# A helical minibinder against a VapC toxin

The starting design is a 75-residue minibinder with two helices joined by a serine-rich loop. Both helices lie against the target, a type II toxin-antitoxin system VapC family toxin from Brevundimonas. All structures and binding effects described here are computed, and none is measured.

Target sequence: MIAPLILDASFVAAYLLEETHTPFVVVTLDERSGTDFMSTSLLTWEVGNILRTRRRAGHLSSALSTTALEVFFALDIRCEPSLGETGISEIGGVADRHGLSVYDAGYLELAQRMEGELATLDRRLAVAAIAAGRPVRSPFS

Starting binder: SEEEEEEEEEEERRRRLARILAKIREAMKRFVNAVIEASSSSSSSPSEDDIKYLKYMLKLVEVIERRLEALLKKQ

Predicted complex (target, then binder):
């Protein structure tokens, strides 16, 4: 009934860590608290990297970094793995059509395949999703 | 059967979410106690960055709890 919400790393990072667009992100996810959240398997790698970067910069203790991971798990995001040869070709095609990196194209391809709404703080990805006819949740749209 | 597998997956999801919520509640309790102890004594205290993040996390706890309640009520 309600379409799934596809979350990219930029949207999730602003939820986990206080940033400029965090109020928009928190309100969005709170209003959509019963919605199915989905992403690509790339998300877990990006979240791990973001938290490690904050720890090494001295801006996040190890204890609070562990808590941030529990907050991430509490979002209960279903991460779809790359599925076979066809999935790779589809993502490459999306990247070429929209001038996106392969990583960003993965989020858009998932939104197209799942008929979901794409939530992102990345302006280029938001513009591409709109051009592809997907509903977009972004402070820029 | 597919119906039994779906019910088992949903029960596993519920158990996982309950464990996550318990971990978050325990972690927040521990951090709140650390802040209280720092404000009542001159012993070592959390960093300014950690205090800022803790304040954000306390605000976010209510959002997290609403998410988990909504998911658990969906069965």
């Amino acid at each position: 009934m309600i379409a799934p919400l596809i979350l990219d790393a930029s949207f999730v990072a602003a939820y986990l860590l206080e940033e400029t667009h965090t109020p928009f992100v928190v309100v969005t996810l709170d209003e959509r608290s019963g919605t199915d959240f989905m992403s690509t398997s790339l998300l877990t790698w990006e979240v791990g990297n973001i938290l490690r970067t904050r720890r090494r910069a001295g801006h996040l203790s190890s204890a609070l970094s562990t808590t941030a991971l529990e907050v991430f798990f509490a979002l209960d995001i279903r991460c779809e793995p790359s599925l076979g040869e066809t999935g790779i070709s589809e993502i490459g095609g999306v990247a070429d059509r929209h001038g996106l990196s392969v990583y960003d194209a993965g989020y858009l391809e998932l939104a197209q395949r799942m008929e979901g709404e794409l939530a992102t703080l990345d302006r280029r990805l938001a513009v591409a999703a709109i051009a592809a006819g997907r509903p977009v949740r972004s402070p820029f749209s | 059967s597919e119906e039994e597998e779906e019910e088992e997956e949903e029960e596993e999801r519920r158990r996982r979410l309950a464990r996550i919520l318990a971990k978050i509640r325990e972690a927040m309790k521990r951090f709140v106690n650390a802040v209280i102890e720092a404000s009542s004594s001159s012993s070592s205290s959390p960093s300014e960055d950690d205090i800022k993040y803790l304040k954000y996390m306390l605000k976010l706890v209510e959002v997290i709890e609403r998410r988990l309640e909504a998911l658990l009520k969906k069965q």

The binder's first helix runs along the target from Ala63 to Asp76. Its second crosses the target's Tyr15 and Leu16 and reaches the loop from Ser33 to Phe37. Each step alters the reference, meaning the best design so far, and every substitution is in the binder.

## 1. Position 49

Aspartate 49, in the second helix, changes to leucine. The aspartate lies against the target's His59 and hydrogen-bonds to it.

For this substitution, predicted binding to the target is steady. Leucine keeps the contact without the hydrogen bond, suggesting that the bond adds little. The reference stays.

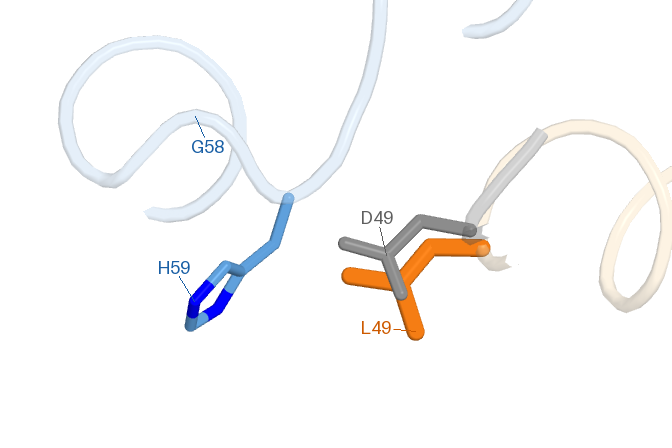
Aspartate 49 to leucine beside target Gly58 and His59, with the old side chain gray, the new one orange and target residues blue. Each close-up shows one of several predicted models, with close polar atoms joined by dashes; the text follows the consensus of the predictions, so the two can differ.

## 2. Positions 52 and 70

In the second helix, lysine 52 becomes arginine and alanine 70 becomes isoleucine. The lysine has no regular partner, while the alanine rests on the target's Ser33.

Carrying both, the binder is predicted to be no different from the reference, which stays. Arg52 only grazes the target's Glu18, and Ile70 meets the same serine, so the interface gains little.

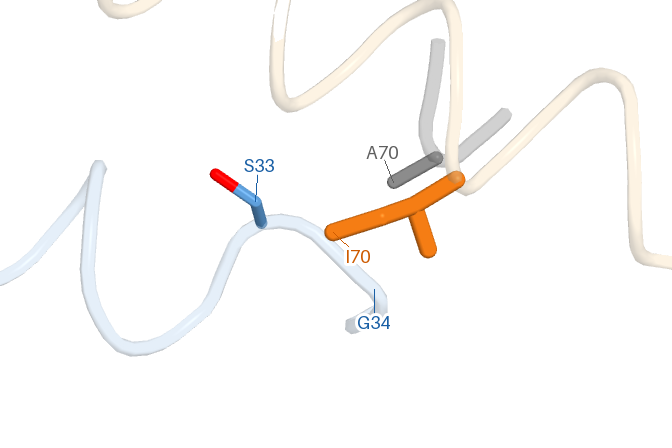
Alanine 70 to isoleucine near target Ser33 and Gly34.

## 3. Positions 16 and 60

Arginine 16 becomes tyrosine and leucine 60 becomes phenylalanine. The arginine, in the first helix, pairs with the target's Asp76; the leucine, in the second, contacts target Tyr15 and Val26.

Modelled binding strength seems far lower than for the reference, and the pair is dropped. No reliable complex emerges. A lost salt bridge or crowding by the phenyl ring could be responsible.

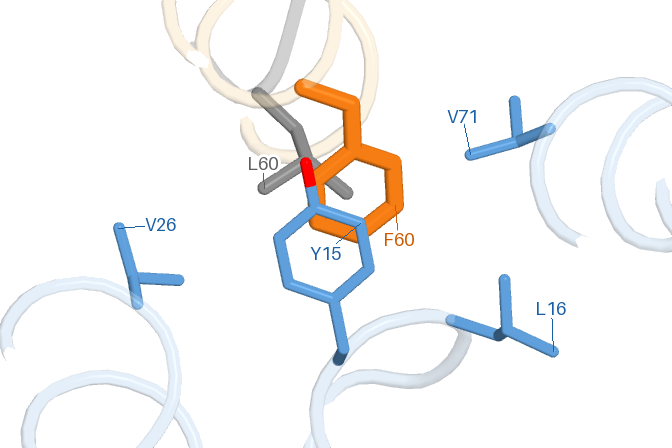
Leucine 60 to phenylalanine among target Tyr15, Leu16, Val26 and Val71.

## 4. Position 60

Leucine 60, against the target's Tyr15 and Val26, now changes alone to asparagine.

With asparagine, predicted binding comes out weaker, so leucine stays. Asn60 still touches Val26 and makes a backbone hydrogen bond with Tyr15, but its packing against that tyrosine is gone. A polar amide probably fills this hydrophobic site less well than leucine.

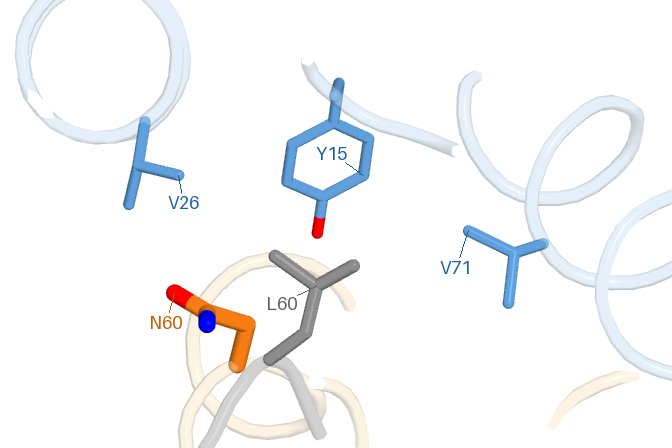
Leucine 60 to asparagine beside target Tyr15, Val26 and Val71.

## 5. Position 27

Alanine 27, in the first helix, changes to methionine. Its methyl group scarcely reaches the target's Thr67.

The variant is predicted to outperform the reference and replaces it. Met27 lies against target Glu70, and the contacts around it rearrange. Binder Arg30 gains a salt bridge to Glu70, Ile24 trades that glutamate for Ala74, and Leu54 meets target Leu64, while contacts with target Phe73 and Ala63 lapse. The longer, flexible side chain probably fills space that alanine leaves empty.

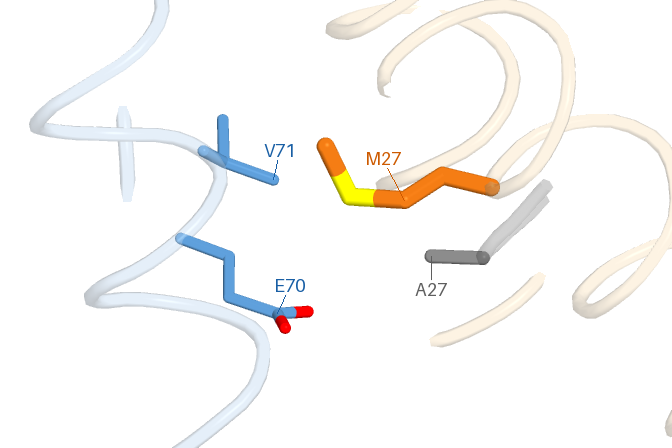
Alanine 27 to methionine near target Glu70 and Val71, with the two designs superimposed.

## 6. Positions 50 and 70

Aspartate 50 becomes glutamate and alanine 70 becomes isoleucine, at opposite ends of the second helix. The aspartate now touches only the target's Leu64, and the alanine brushes target Ser33 and Gly34.

For this pair, predicted binding is higher, and both enter the reference. Glu50 keeps its contact and adds a hydrogen bond to target Ser61, while Ile70 remains marginal. Binder Ile20 replaces Leu17 against the target's Asp76. Glutamate's extra reach may help, but neither substitution is tested alone.

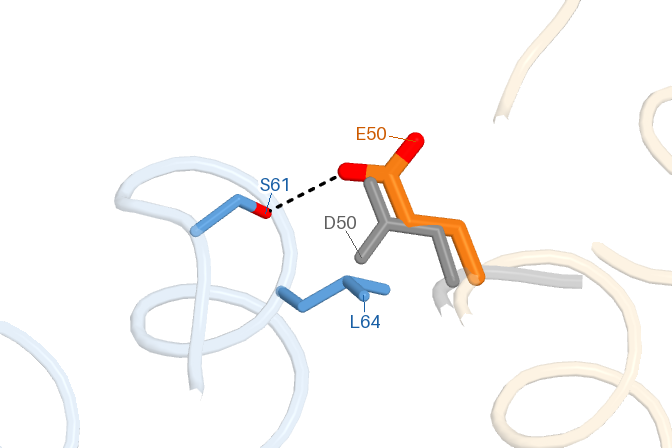
Aspartate 50 to glutamate beside target Ser61 and Leu64.

## 7. Positions 13, 31, 59 and 64

Arginine 13 becomes lysine, phenylalanine 31 tyrosine, lysine 59 serine and isoleucine 64 leucine. In the first helix, the arginine now pairs with target Asp36 and the phenylalanine rests on Thr67. In the second, the lysine has no lasting partner and the isoleucine contacts target Tyr15, Ala74 and Leu75.

Carrying all four, the design is predicted to be a stronger binder and becomes the reference. Tyr31 keeps its packing and adds a hydrogen bond to target Glu70. Lys13 preserves the salt bridge, Ser59 stays free, and binder Leu64 retains Ala74 and Leu75. Met27 also reaches target Val71, and Met57 target Leu16. The new hydroxyl and closer packing are plausible causes, though credit cannot be divided.

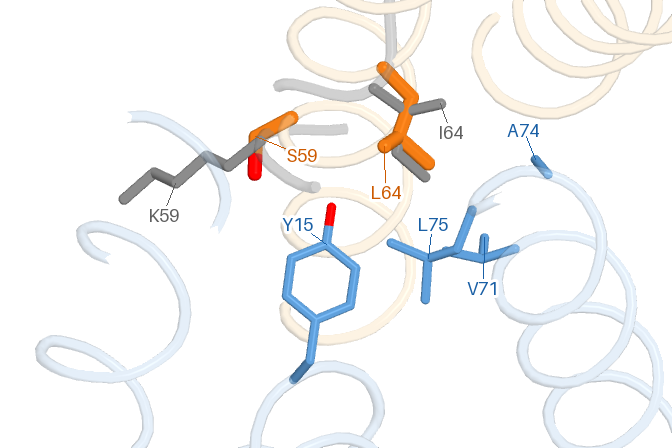
Isoleucine 64 to leucine and lysine 59 to serine, with target Tyr15, Val71, Ala74 and Leu75.

## 8. Positions 13, 64, 67 and 74

Lysine 13 becomes glutamate, leucine 64 alanine, arginine 67 histidine and lysine 74 alanine. On the target, Lys13 pairs with Asp36 and the leucine covers Ala74 and Leu75. Arg67 hydrogen-bonds to the backbone of target Ser33, Thr35 and Leu75, and Lys74 to that of Gly34.

Computed binding strength seems far lower, and the set is discarded. The binder finds no dependable placement. Like charges facing each other, a hydrophobic cavity and lost hydrogen bonds could all contribute.

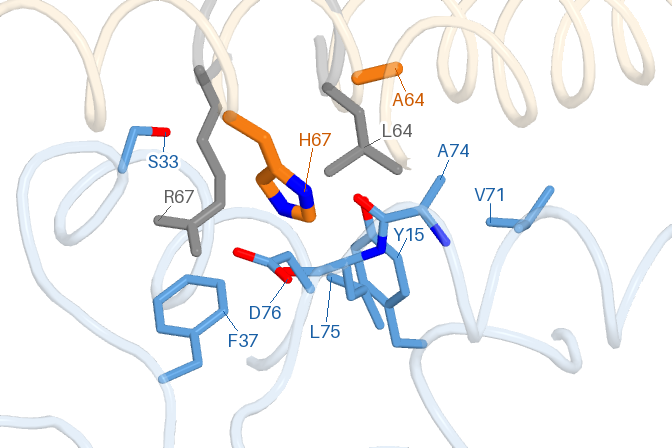
Arginine 67 to histidine and leucine 64 to alanine, overlaid on the reference near target Ser33, Phe37, Ala74 and Leu75.

## 9. Positions 54, 56, 60 and 74

Leucine 54 becomes phenylalanine, tyrosine 56 phenylalanine, leucine 60 isoleucine and lysine 74 methionine. The leucines touch target Leu64 and target Tyr15 and Val71, respectively. The tyrosine hydrogen-bonds to the target backbone at Tyr15, and the lysine at Gly34.

With these four, predicted binding comes out weaker, and the reference stays. Every new side chain contacts the target, but Phe56 and Met74 lose their hydrogen bonds, and Arg67 loses its bond to target Leu75. Added packing and new polar contacts elsewhere apparently fail to compensate.

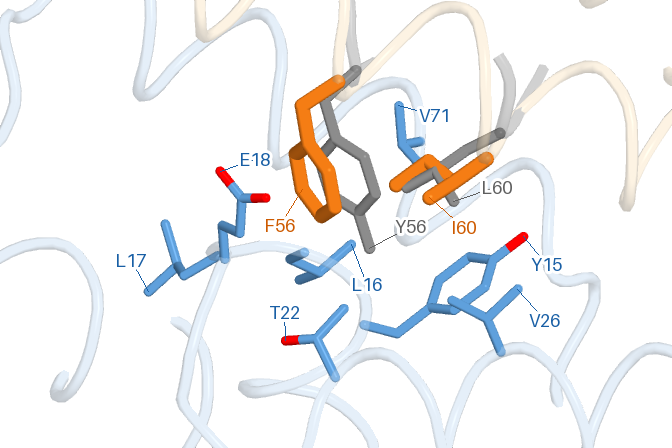
Tyrosine 56 to phenylalanine and leucine 60 to isoleucine among target Tyr15, Leu16, Glu18, Thr22 and Val71.

## 10. Positions 54 and 56

Leucine 54 becomes asparagine and tyrosine 56 becomes lysine. The leucine touches the target's Leu64; the tyrosine bonds to the target's Tyr15 backbone and lies over Glu18 and Thr22.

The variant is predicted to underperform the reference by a wide margin and is set aside. It docks differently, with Asn54 lacking a partner and Lys56 just reaching target His59. The original hydrophobic and aromatic surfaces probably help position the second helix.

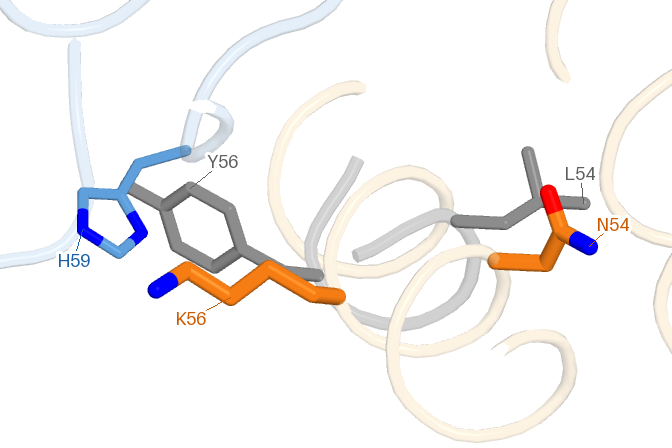
Tyrosine 56 to lysine and leucine 54 to asparagine, with target His59 and the two designs superimposed.

## 11. Positions 53, 54, 57 and 71

Tyrosine 53 becomes phenylalanine, leucine 54 valine, methionine 57 leucine and leucine 71 alanine. The tyrosine bonds to the target's Leu16 backbone amid target Leu17, Leu60 and Leu64. The methionine spans target Leu16, Thr67 and Val71, and the leucines touch target Leu64 and Gly34, respectively.

For this set, predicted binding is far lower, and none is kept. No convincing complex forms. Although all remain hydrophobic, together they remove a hydroxyl and shorten the helix's reach, which may loosen the fit.

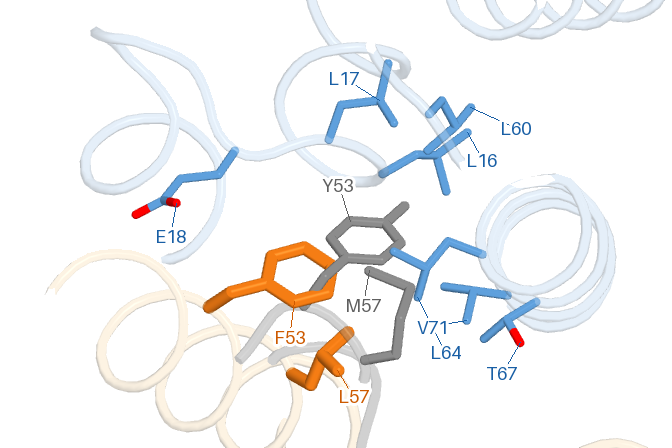
Tyrosine 53 to phenylalanine and methionine 57 to leucine near target Leu16, Leu17, Leu64, Thr67 and Val71.

## 12. Position 43

Serine 43, in the connecting loop, changes to aspartate. It has no persistent contact with the target.

Carrying aspartate, the binder is expected to bind no differently, and the reference stays. The new residue is equally detached, so its charge probably goes unfelt.

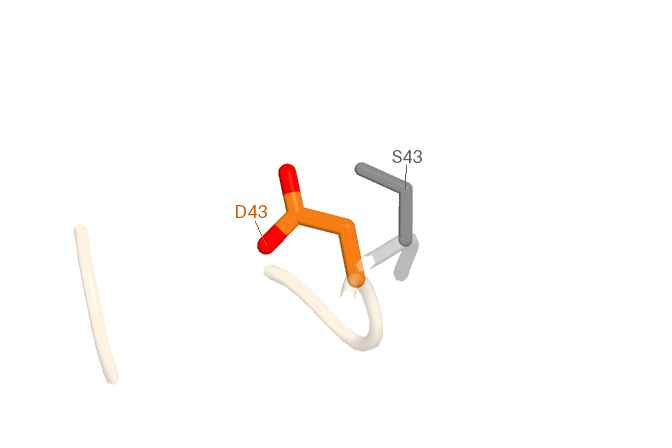
Serine 43 to aspartate, with no target residue close enough to draw.

## 13. Positions 20 and 67

Isoleucine 20 becomes asparagine and arginine 67 becomes leucine. The isoleucine rests on target Ala74 and Asp76. The arginine bonds to the target backbone and lies against Ser33 and Phe37.

Predicted binding strength seems far lower, and the pair is dropped. No trustworthy pose results. Each substitution may mismatch its site, putting an amide at a packing position and a hydrocarbon where hydrogen-bond donors sat.

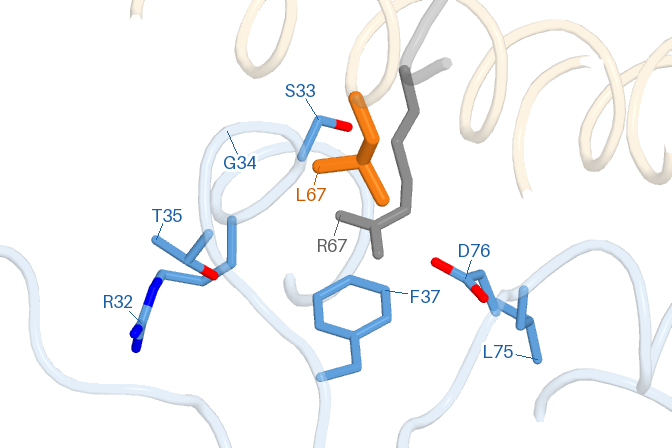
Arginine 67 to leucine, overlaid on the reference near target Ser33, Thr35, Phe37 and Leu75.

## 14. Positions 30 and 70

Arginine 30 becomes histidine and isoleucine 70 becomes threonine. The arginine forms a salt bridge with target Glu70, while the isoleucine skims target Ser33 and Gly34.

With both, computed binding comes out much weaker, so the reference stays. His30 has no regular partner, Thr70 remains peripheral, and binder Val63 leaves the target's Asp30. The missing salt bridge is the likelier cause, since histidine is shorter and mostly neutral, but threonine may contribute.

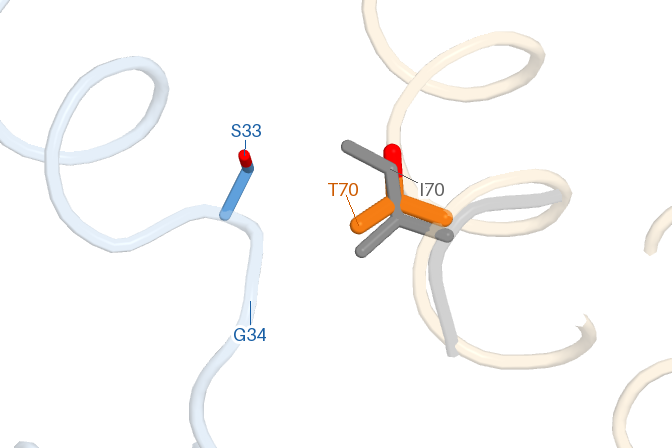
Isoleucine 70 to threonine beside target Ser33 and Gly34.

## 15. Positions 8, 16, 52 and 63

Glutamate 8 becomes alanine, arginine 16 glutamate, lysine 52 arginine and valine 63 alanine. The arginine pairs with target Asp76 and the valine touches target Asp30; the other two have no stable partners.

The variant is predicted to underperform the reference and is not kept. Arg52 gains a salt bridge to target Glu18, but Glu16 loses its partner, Ala63 makes only faint contact, and Ile20 leaves target Ala74. Charge reversal near Asp76 is a plausible cause, consistent with step 3, which also removes Arg16.

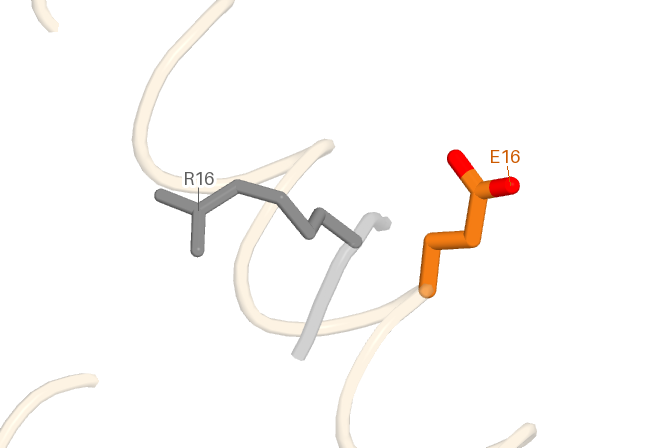
Arginine 16 to glutamate in the superimposed designs, with no target residue close enough to draw.

## 16. Positions 17, 60, 67 and 71

Leucine 17 becomes methionine, leucine 60 glutamine, arginine 67 serine and leucine 71 glutamate. In order, the leucines graze target Asp76, contact target Tyr15 and Val71, and touch target Gly34. The arginine bridges the target backbone at Ser33, Thr35 and Leu75.

For this set, predicted binding is far lower, and the reference stays. The binder shifts: Met17 brushes target Ser33, Gln60 meets Val26, Ser67 bonds to Asp30 and Glu71 is unpartnered. Binder Tyr31 also loses its contacts. Serine presumably cannot span arginine's network, and glutamine may share asparagine's poor fit.

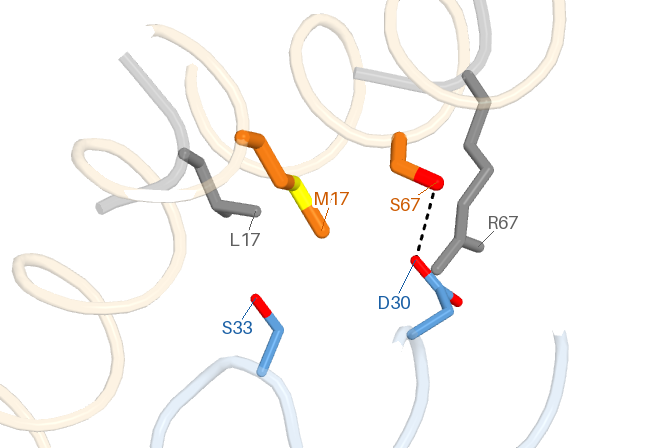
Arginine 67 to serine and leucine 17 to methionine near target Asp30 and Ser33, with the designs superimposed.

## 17. Positions 16, 64, 67 and 68

Arginine 16 becomes leucine, leucine 64 asparagine, arginine 67 lysine and leucine 68 lysine. On the target, the arginines engage Asp76 and the backbone around Ser33, respectively. The first leucine covers target Ala74 and Leu75, and the second just reaches Ala74.

Carrying these, the design is predicted to be a much weaker binder and is discarded. Its placement is unresolved. Lysine keeps the charge at 67 but lacks arginine's broad array of donors; the lost salt bridge and hydrophobic packing could matter as much.

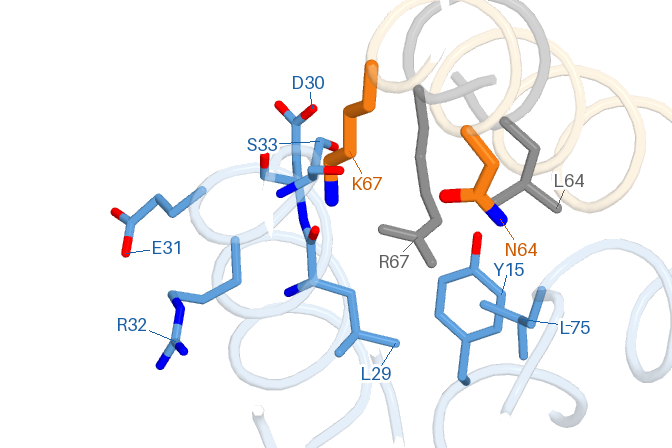
Arginine 67 to lysine and leucine 64 to asparagine, overlaid on the reference near target Tyr15, Asp30, Ser33 and Leu75.

## 18. Positions 30 and 31

Arginine 30 becomes lysine and tyrosine 31 returns to phenylalanine. Both bond to the target's Glu70, and the tyrosine also rests on Thr67.

Modelled binding strength seems lower, so the reference stays. Lys30 keeps the salt bridge and Phe31 contacts target Thr67 and Val71, but the hydroxyl's bond disappears and Met57 leaves target Leu16. Glu70 may be best served by arginine and tyrosine together.

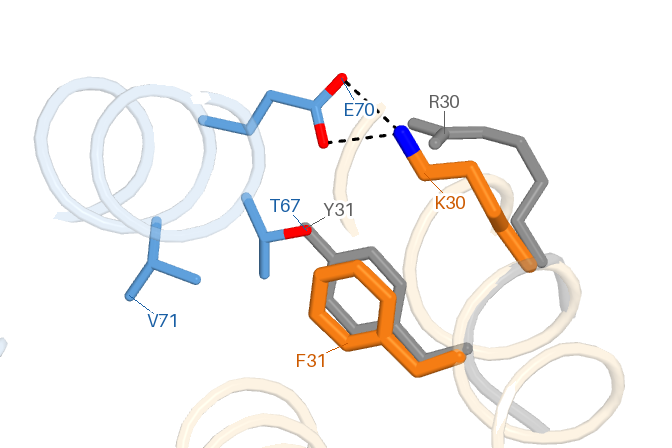
Tyrosine 31 to phenylalanine and arginine 30 to lysine beside target Thr67, Glu70 and Val71.

## 19. Positions 10, 50, 63 and 75

Glutamate 10 becomes asparagine, glutamate 50 aspartate, valine 63 alanine and glutamine 75 leucine. Glu50 now touches only target Leu64, and Val63 touches target Asp30; the others have no consistent contacts.

With these four, predicted binding comes out about equal, and the reference stays. Asp50 keeps its contact, Ala63 nearly loses its own, and the other two remain free. These positions appear tolerant, which cautions against crediting glutamate alone in step 6.

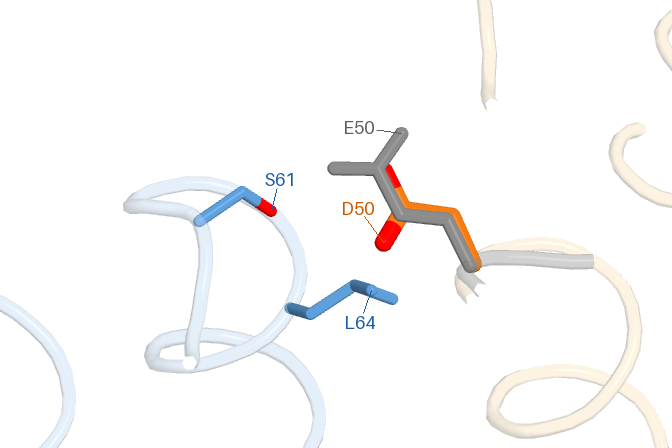
Glutamate 50 to aspartate beside target Ser61 and Leu64.

## What the target asks of a binder

The best design is the reference from step 7, carrying Lys13, Met27, Tyr31, Glu50, Ser59, Leu64 and Ile70. It is predicted to bind far better than the starting design, and its interface is modelled with confidence.

Final binder: SEEEEEEEEEEEKRRRLARILAKIREMMKRYVNAVIEASSSSSSSPSEDEIKYLKYMLSLVEVLERRLEILLKKQ

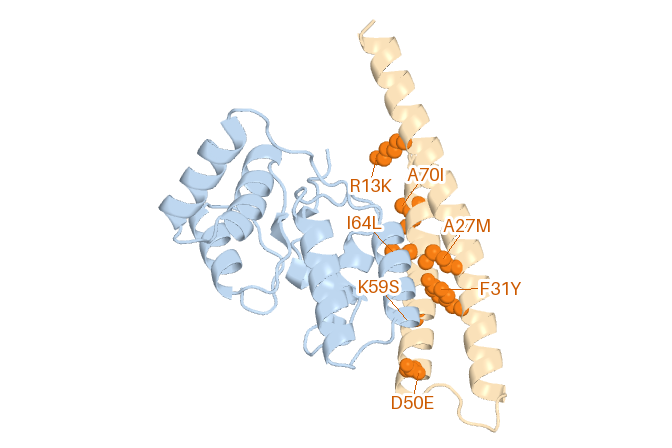
The final complex, with the target pale blue, the binder pale orange and side chains that differ from the start as orange spheres.

The predictions favor a hydrophobic center built from binder Ile20, Ile24, Met27, Leu54, Met57, Leu60 and Leu64, covering the target's Tyr15, Leu16, Leu64, Val71, Ala74 and Leu75. Single substitutions support methionine over alanine at 27 and leucine over asparagine at 60. The remaining preferences rest on grouped changes and contacts, and are less certain.

Around that center, the predictions favor hydrogen-bond donors facing the target backbone: binder Tyr53 and Tyr56 at target Leu16 and Tyr15, and binder Arg67 and Lys74 at the loop around Gly34. Every variant replacing Arg67 is predicted to bind far worse, though none replaces it alone. The target's acidic residues suit basic partners, with binder Lys13 at Asp36, Arg16 at Asp76, and Lys23 and Arg30 at Glu70, assisted by Tyr31.

Binder positions 10, 43, 49, 50, 52, 63 and 75 appear tolerant of the substitutions tried. The predictions discourage putting polar residues in the center, removing the interface tyrosines' hydroxyls, shortening Arg67, and neutralizing or reversing the charges that face the target's acids.